Antibody variants against a putative pterin-4-alpha-carbinolamine dehydratase

The target is a putative pterin-4-alpha-carbinolamine dehydratase from Agromyces.

Target sequence: MAGGPAGEQHGRMDRHTLLSREDVATDLEGSGFRHDGERLTAEFRTADFASAVRLLDTVAVEADSMNHHPDVHLGWGRIEFDLLSHDVGGVTARDVALARRIGEIASEQGAAVG

Starting antibody Fv, numbered sequentially along each chain: VH: QVQLQESGPGLVKPSETLSLTCTVSGFSISNGTSHWVRQAPGKGLEWLGVIKPSRSTHYNTPFTSRLTISVDTSKNQFSLKLSSVTAADTAVYYCARSELLALAHWGQGTLVTVSS VL: EIVLTQSPDFQSVTPKEKVTITCRASQSIFTSLHWYQQKPDQSPKLLIKHASTLQSGIPSRFSGSGSGTDFTLTINSLEAEDAATYYCQQSFTLRYTFGQGTKLEIK

Here is the predicted structure of the unmutated complex.
């Protein structure tokens, strides 16, 4: 299955376009996120549990404003994020945008990649 | 309130190194993402590069061999060095700080003229 | 590199009118697009962040919209002080890029 290539390239502006590891590697540098072939993942270390919760609280504000949300694993001094566009079954531009915002929040709050 | 102020020589000779410093107040630079942007007379804005709290730097492609951005946390300052300048590097240079990736705070800008 | 193309390059405008400026990205950048105002001999000032969020202290007559590749800055009921050059800028990629600018002048 596939549409014919002729006449349909206007879809390169489509926000549902799946992005491969190669498509996003440069843009994710320094963010703490990596593309694992299916989703974007990152782990950040914080000073304690309360600090991890504060990081998540700040991320939640951005996620709600974007109407796009990560899956999260939270523990003492540690928070992990997983990003995937479930409607498409892969990584899209909105996952990359949220990953970069999360990386900035983590950096501004002094969380270490890790 | 966050304030940024550029300082450095306004005149630089061709082939020499342009060196500018941005002094930041109202925020610790160690937690901030710091940028340099320039604007040639009568032209648009040109992003030069960034230094992140991790000290990772990323430069606009034409400048990768000539540009160095660095930070001095003890003085709450970050700096730009641009080597081997020509008249094409004459511009107003701005330092800026991003918040959630948007350039929210800007210095007043300083004109650097490259002339013999 | 992501190229941002603004339209128009220049517009002569009348006070009280609605003004729109567009920015088109060469690839999808979701909502990673910001708008700046620059008056003569002044630093750029952030107006709109992340396509549609108004920056604190900016008058509500400014608004932004768009996602993907097509973005619009709107000034409802233009005021004389809005004469300036407007730039879009993308933060989707590590290397930021700016549009070429749109100059608004009062008729």
């Amino acid at each position: 299955m596939a549409g014919g290539p002729a006449g349909e390239q206007h879809g390169r502006m489509d926000r549902h376009t799946l992005l491969s590891r190669e498509d996003v590697a440069t843009d994710l540098e320094g963010s703490g996120f990596r593309h694992d072939g299916e989703r974007l993942t990152a782990e950040f270390r914080t000073a304690d549990f309360a600090s991890a919760v504060r990081l998540l609280d700040t991320v939640a504000v951005e996620a709600d404003s974007m109407n796009h949300h990560p899956d999260v694993h939270l523990g003492w001094g540690r928070i992990e994020f997983d990003l995937l566009s479930h409607d498409v079954g892969g990584v899209t531009a909105r996952d990359v945008a949220l990953a970069r915002r999360i990386g900035e929040i983590a950096s501004e709050q002094g969380a270490a990649v890790g | 309130q966050v304030q940024l102020q550029e300082s450095g020589p306004g005149l630089v000779k061709p082939s020499e190194t342009l060196s500018l410093t941005c002094t930041v107040s109202g925020f610790s630079i160690s937690n901030g993402t710091s940028h340099w942007v320039r604007q040639a007379p009568g032209k648009g804005l040109e992003w030069l590069g960034v230094i992140k709290p991790s000290r990772s730097t990323h430069y606009n492609t034409p400048f990768t061999s000539r540009l160095t951005i660095s930070v001095d946390t003890s003085k709450n300052q970050f700096s730009l060095k641009l080597s081997s300048v020509t008249a094409a590097d004459t511009a107003v240079y701005y330092c800026a700080r991003s918040e959630l990736l948007a350039l929210a705070h800007w210095g007043q800008g300083t004109l650097v003229t490259v002339s013999s | 590199e992501i190229v941002l193309t603004q339209s128009p390059d220049f517009q002569s405008v009348t006070p009280k009118e609605k003004v729109t400026i567009t920015c088109r990205a060469s690839q999808s950048i979701f909502t990673s697009l910001h708008w700046y105002q620059q008056k003569p001999d002044q630093s750029p000032k952030l107006l709109i962040k992340h396509a549609s969020t108004l920056q604190s202290g900016i008058p509500s007559r400014f608004s932004g919209s768009g996602s993907g590749t097509d973005f619009t800055l709107t000034i409802n009921s233009l005021e004389a002080e809005d004469a300036a050059t407007y730039y879009c800028q993308q933060s989707f990629t590590l290397r930021y890029t700016f549009g070429q600018g749109t100059k608004l002048e009062i008729k």

Every structure and every shift in binding described here is a computed prediction, not a measurement.

Mutant 1. L:S32→E changes a CDR-L1 serine that only grazes target A97 (L: and H: mark the antibody's light and heavy chains; target residues have no prefix). The mutant comes out ahead of the start in the prediction and becomes the incumbent. The glutamate rests against A97 and forms a salt bridge with R101, so added reach and complementary charge probably both help.

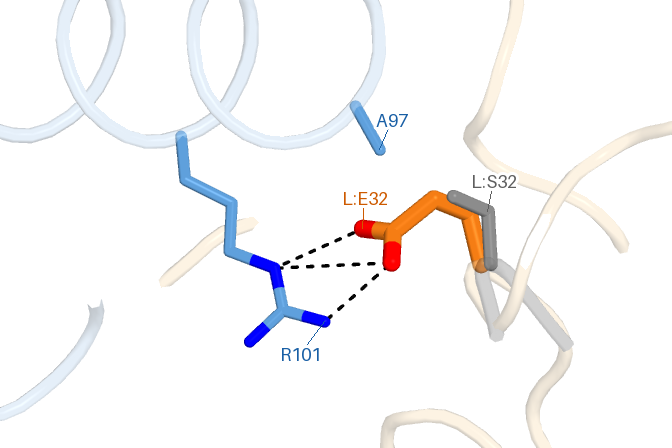
L:S32→E is shown with A97 and R101, the old side chain in gray, the new one in orange and target residues in blue. Dashes in these pictures mark polar contacts in a single prediction; the text goes by what most predictions agree on, which may be fewer bonds.

Mutant 2. H:L101→K replaces a CDR-H3 leucine lying against R100 and E104. In the prediction it falls far behind the incumbent. No reliable pose emerges, but a positive charge beside R100 is plausibly a poor substitute for nonpolar packing.

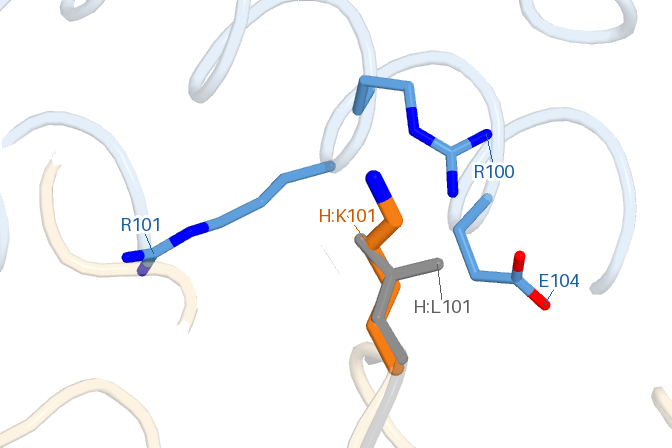
H:L101→K is overlaid on the incumbent's pose, with target R100, R101 and E104.

Mutant 3. L:T31→W alters a CDR-L1 threonine that hydrogen-bonds to R101. This comes out far behind in the prediction, and its placement is uncertain. Tryptophan lacks the hydroxyl and may be too bulky here.

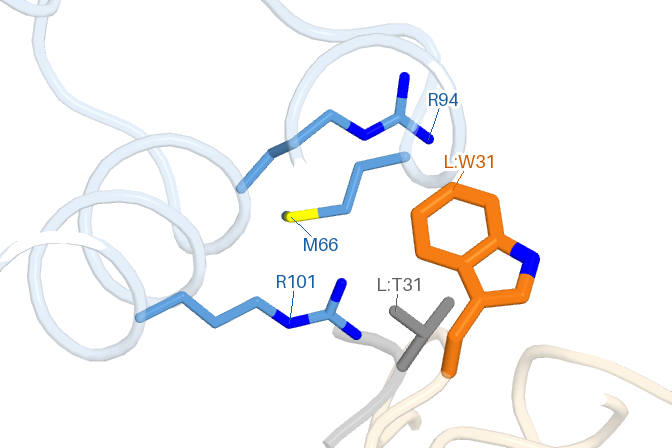
L:T31→W appears with target M66, R94 and R101.

Mutant 4. H:N31→H swaps a CDR-H1 asparagine that brushes E108. The prediction puts it about level, and the incumbent stays. Histidine only skims S107, E108 and G110, while L:L94 gains contact with T26. This side chain seems peripheral.

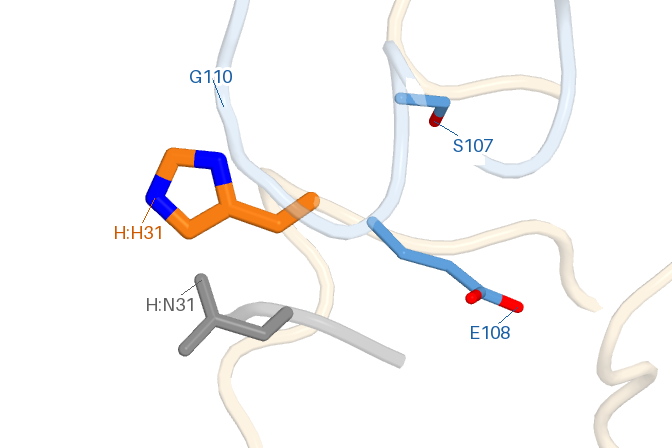
H:N31→H is drawn with target S107, E108 and G110.

Mutant 5. L:F92→V shrinks a CDR-L3 residue that sits against A93 and V96 and hydrogen-bonds to R100 through its backbone. It comes out behind in the prediction. Valine makes only glancing contact with those residues and D27, and L:F30 loses A97, although L:L94 picks up T26. The smaller side chain probably leaves the ring's space underfilled.

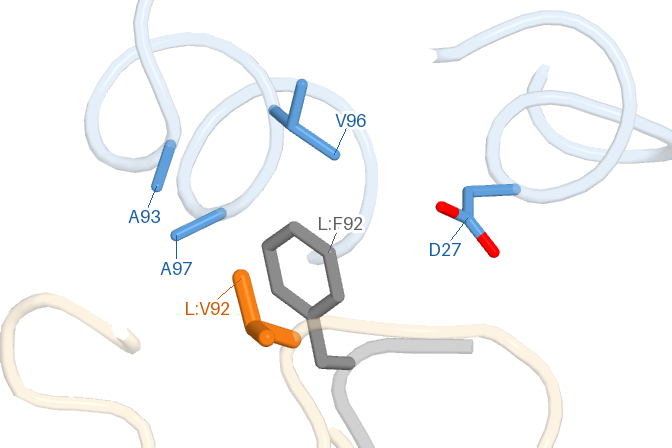
L:F92→V is shown with target D27, A93, V96 and A97.

Mutant 6. H:S98→I changes a CDR-H3 serine in faint contact with E104 and E108. The prediction places it behind the incumbent. Isoleucine presses on E104 and the H:G32 backbone bonds to S107, but H:T33 loses its hydrogen bond to E104. That carboxylate may need a polar partner more than extra nonpolar cover.

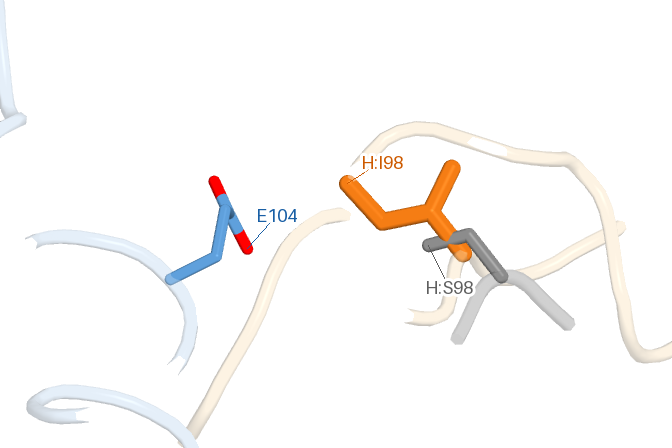
H:S98→I appears beside target E104.

Mutant 7. H:L101→Y puts an aromatic ring where leucine meets R100 and E104. The mutant trails far behind in the prediction. With no dependable pose to inspect, crowding by the larger, stiffer side chain is only a guess.

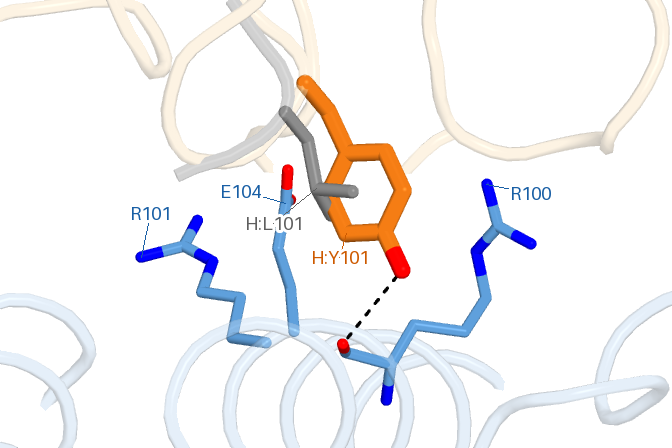
H:L101→Y is drawn with target R100, R101 and E104.

Mutant 8. L:F30→I + L:E32→Q alters two CDR-L1 residues: the phenylalanine covers M66, A93, R94 and A97, and the glutamate touches A97 and pairs with R101. Together they come out far behind in the prediction, without a settled pose. Glutamine cannot keep the salt bridge and branched isoleucine may fit poorly, but their effects cannot be separated.

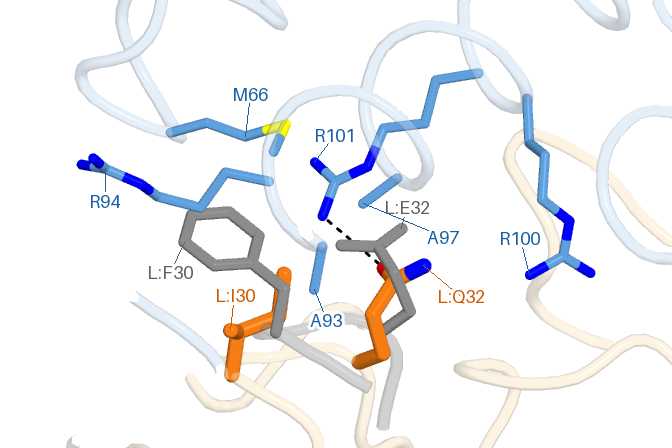
L:F30→I + L:E32→Q is shown with target M66, A93, R94, A97, R100 and R101.

Mutant 9. H:K52→S + H:L101→P replaces a CDR-H2 lysine near the like-charged R100, along with the leucine against R100 and E104. The prediction leaves the pair far behind and gives no trustworthy pose. Proline could distort CDR-H3, though either change may be responsible.

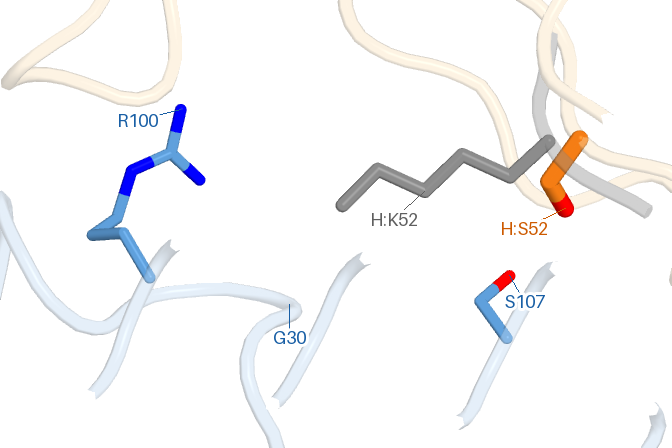
H:K52→S is overlaid on the incumbent's pose, with target G30, R100 and S107.

Mutant 10. L:F92→R exchanges the phenylalanine that contacts A93 and V96 and whose backbone bonds to R100. It lands far behind in the prediction and cannot be placed reliably. Arginine probably suits this nonpolar patch poorly and may repel R100.

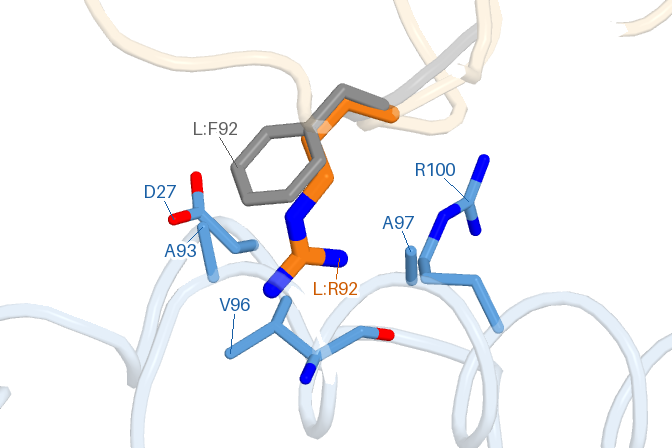
L:F92→R is laid onto the incumbent's pose, with target D27, A93, V96, A97 and R100.

Mutant 11. L:T93→D changes a CDR-L3 threonine that leans on D27 and makes a backbone hydrogen bond to R100. In the prediction it comes out far behind. The pose is unresolved, but repulsion between the new carboxylate and D27 is a reasonable inference.

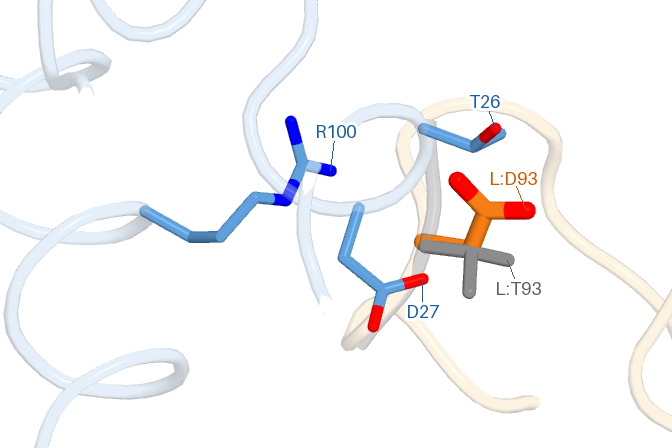
L:T93→D is overlaid on the incumbent's pose, with target T26, D27 and R100.

Mutant 12. H:K52→Q neutralizes the lysine near R100. The prediction ranks it far behind the incumbent. The antibody shifts, leaving glutamine grazing T17 and L18, while H:T33 loses its bond to E104 and L:F30 loses A93. Lysine may help hold the pose despite the nearby positive charge, although its contacts do not explain how.

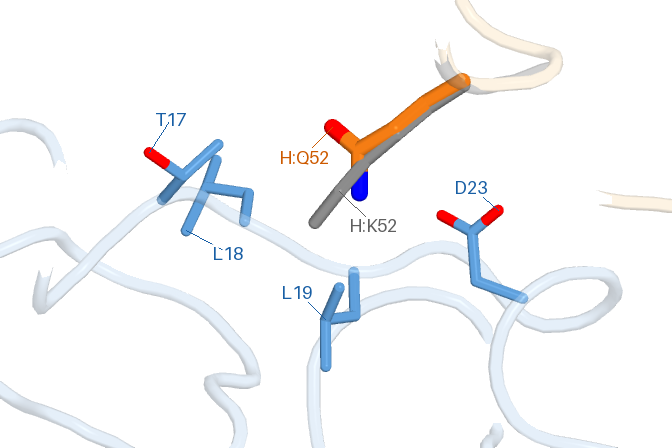
H:K52→Q is shown with the incumbent laid onto the mutant's pose, beside target T17, L18, L19 and D23.

Mutant 13. H:K52→E + H:L101→A reverses the charge near R100 and trims the leucine touching R100 and E104. This combination finishes far behind in the prediction, with no clear pose. Any attraction to R100 is presumably outweighed by losing the leucine's packing, the lysine, or both.

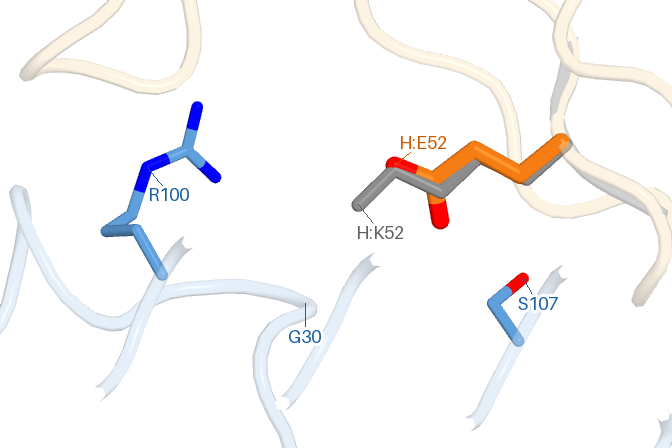
H:K52→E is laid onto the incumbent's pose, with target G30, R100 and S107.

Mutant 14. L:S91→D replaces a CDR-L3 serine whose backbone hydrogen-bonds to R100. The mutant comes out behind in the prediction. That bond persists and L:F30 gains contact with R15, so the contacts offer no clear explanation. Aspartate forms no salt bridge and may pay an uncompensated cost for shedding water.

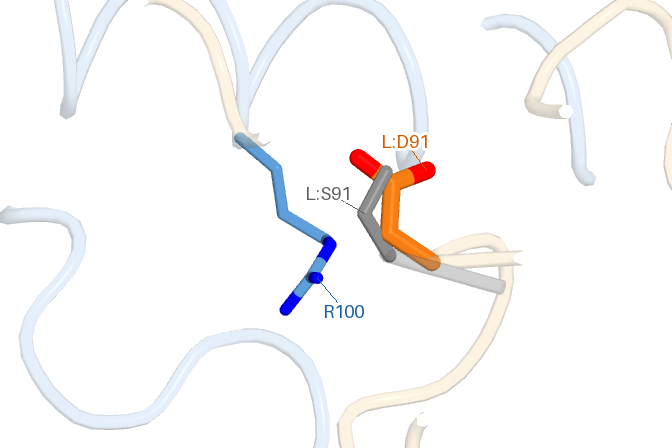
L:S91→D appears beside target R100.

Mutant 15. L:F30→L changes the CDR-L1 ring lying across M66, A93, R94 and A97. It comes out far ahead in the prediction and becomes the incumbent, retaining L:E32. Leucine nestles against R15, A93 and R94. Elsewhere, H:S98 replaces H:T33 in bonding to E104, the H:N31 backbone bonds to S107, H:K52 meets G30, and L:F92 loses V96. A smaller hydrophobic residue may let both chains seat better.

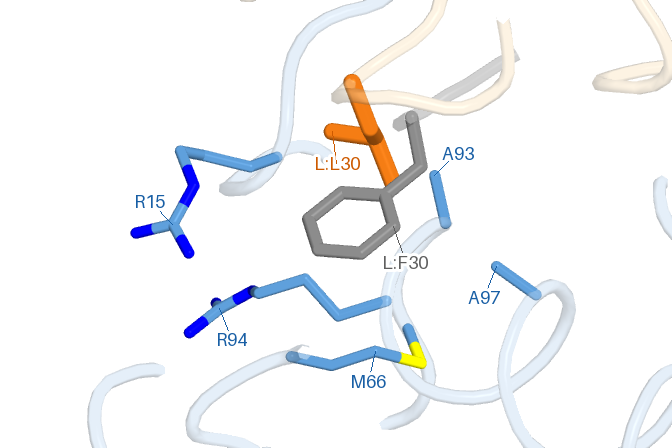
L:F30→L is drawn with target R15, M66, A93, R94 and A97.

Mutant 16. L:F92→S removes the ring now resting on A93, at a position whose backbone still bonds to R100. The prediction puts it far behind the new incumbent, without a credible pose. As with valine and arginine, the likely cost is the loss of a broad nonpolar surface.

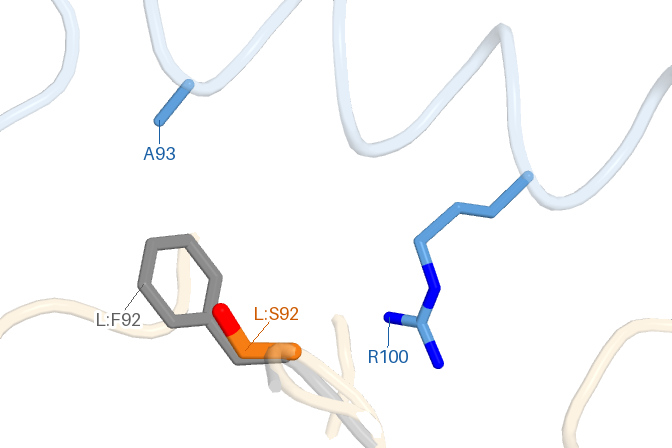
L:F92→S is overlaid on the incumbent's pose, with target A93 and R100.

Mutant 17. H:L100→I + L:L94→Q changes two leucines. The first, in CDR-H3, contacts E62 and I105, with a backbone bond to E104; the second, in CDR-L3, contacts T26, with a backbone bond to D27. The pair comes out ahead in the prediction, and both changes are carried forward. Isoleucine keeps the old contacts, adding R101 and a backbone bond to E108. Glutamine lies against T26 and D27 and hydrogen-bonds to their backbones and that of E29. H:T33 regains E104 and H:H58 meets E29, while L:L30 loses R15 and H:K52 trades G30 for proximity to R100. Closer packing and the new hydrogen bonds could both contribute, but neither change is tested alone.

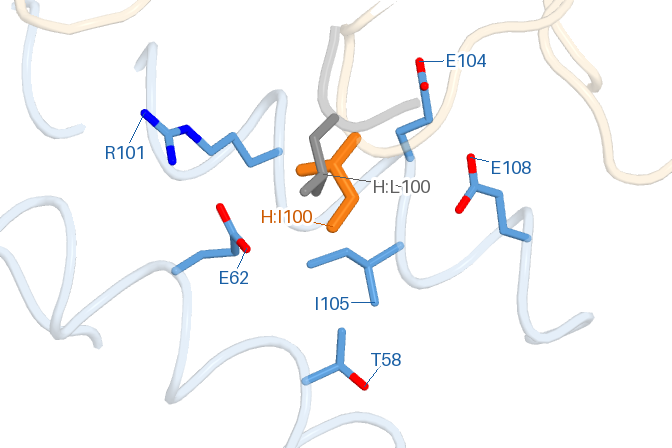
H:L100→I is shown with target T58, E62, R101, E104, I105 and E108.

Mutant 18. H:T33→N swaps the CDR-H1 threonine that hydrogen-bonds to E104. The prediction is roughly a tie, so the incumbent stands. Asparagine keeps that bond, while nearby contacts with E104, S107 and E108 are reshuffled. Either small polar side chain seems adequate.

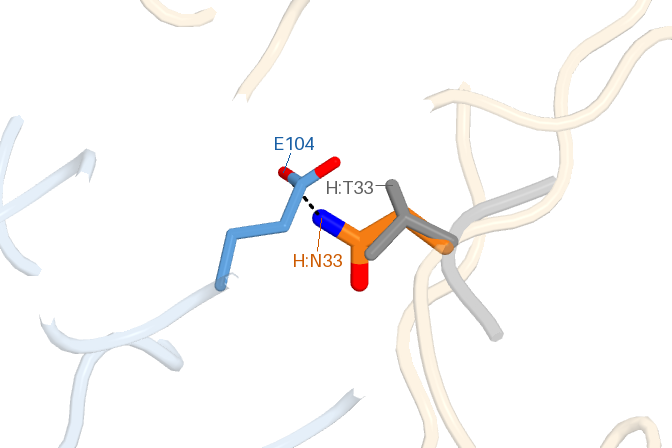
H:T33→N appears beside target E104.

The best design overall is mutant 17, carrying L:F30→L + L:S32→E + L:L94→Q + H:L100→I. It comes out far ahead of the start in the prediction, with a confidently modelled interface.

Final sequence: VH: QVQLQESGPGLVKPSETLSLTCTVSGFSISNGTSHWVRQAPGKGLEWLGVIKPSRSTHYNTPFTSRLTISVDTSKNQFSLKLSSVTAADTAVYYCARSEILALAHWGQGTLVTVSS VL: EIVLTQSPDFQSVTPKEKVTITCRASQSILTELHWYQQKPDQSPKLLIKHASTLQSGIPSRFSGSGSGTDFTLTINSLEAEDAATYYCQQSFTQRYTFGQGTKLEIK

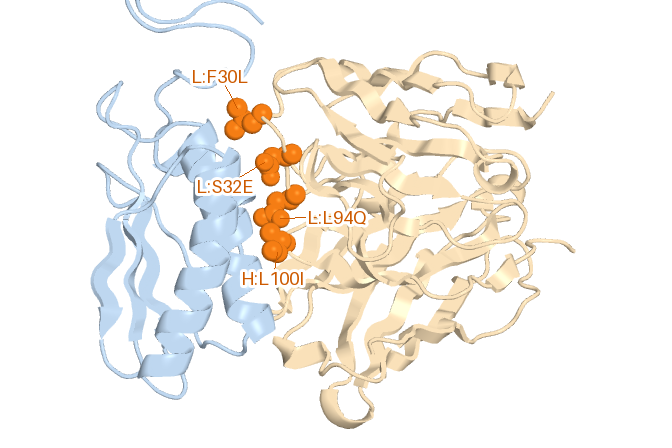
The whole final complex shows the target in pale blue and the antibody in pale orange, with side chains that differ from the start as orange spheres.

The predictions favor a binder that follows the target's helix from A93 to E108 with carefully sized nonpolar side chains. Leucine is preferred to phenylalanine at L:30, whereas L:92 favors phenylalanine over valine, serine or arginine. H:L101 is best left against R100, R101 and E104, with H:I100 alongside on E62 and I105.

Around that packing, the predictions favor well-placed polar partners: L:E32 and L:T31 for R101, and H:S98 plus threonine or asparagine at H:33 for E104. The backbone from L:91 to L:93 holds R100. L:Q94, favored in combination with H:I100, reaches the target backbone at T26, D27 and E29.

The predictions discourage tryptophan at L:31, isoleucine at H:98, lysine or tyrosine at H:101, aspartate at L:91 or L:93, and replacing H:K52. A nearby target arginine is not reason enough to make the binder more negative: among these mutants, that is favored only at L:32, where the modelled side chain forms a salt bridge.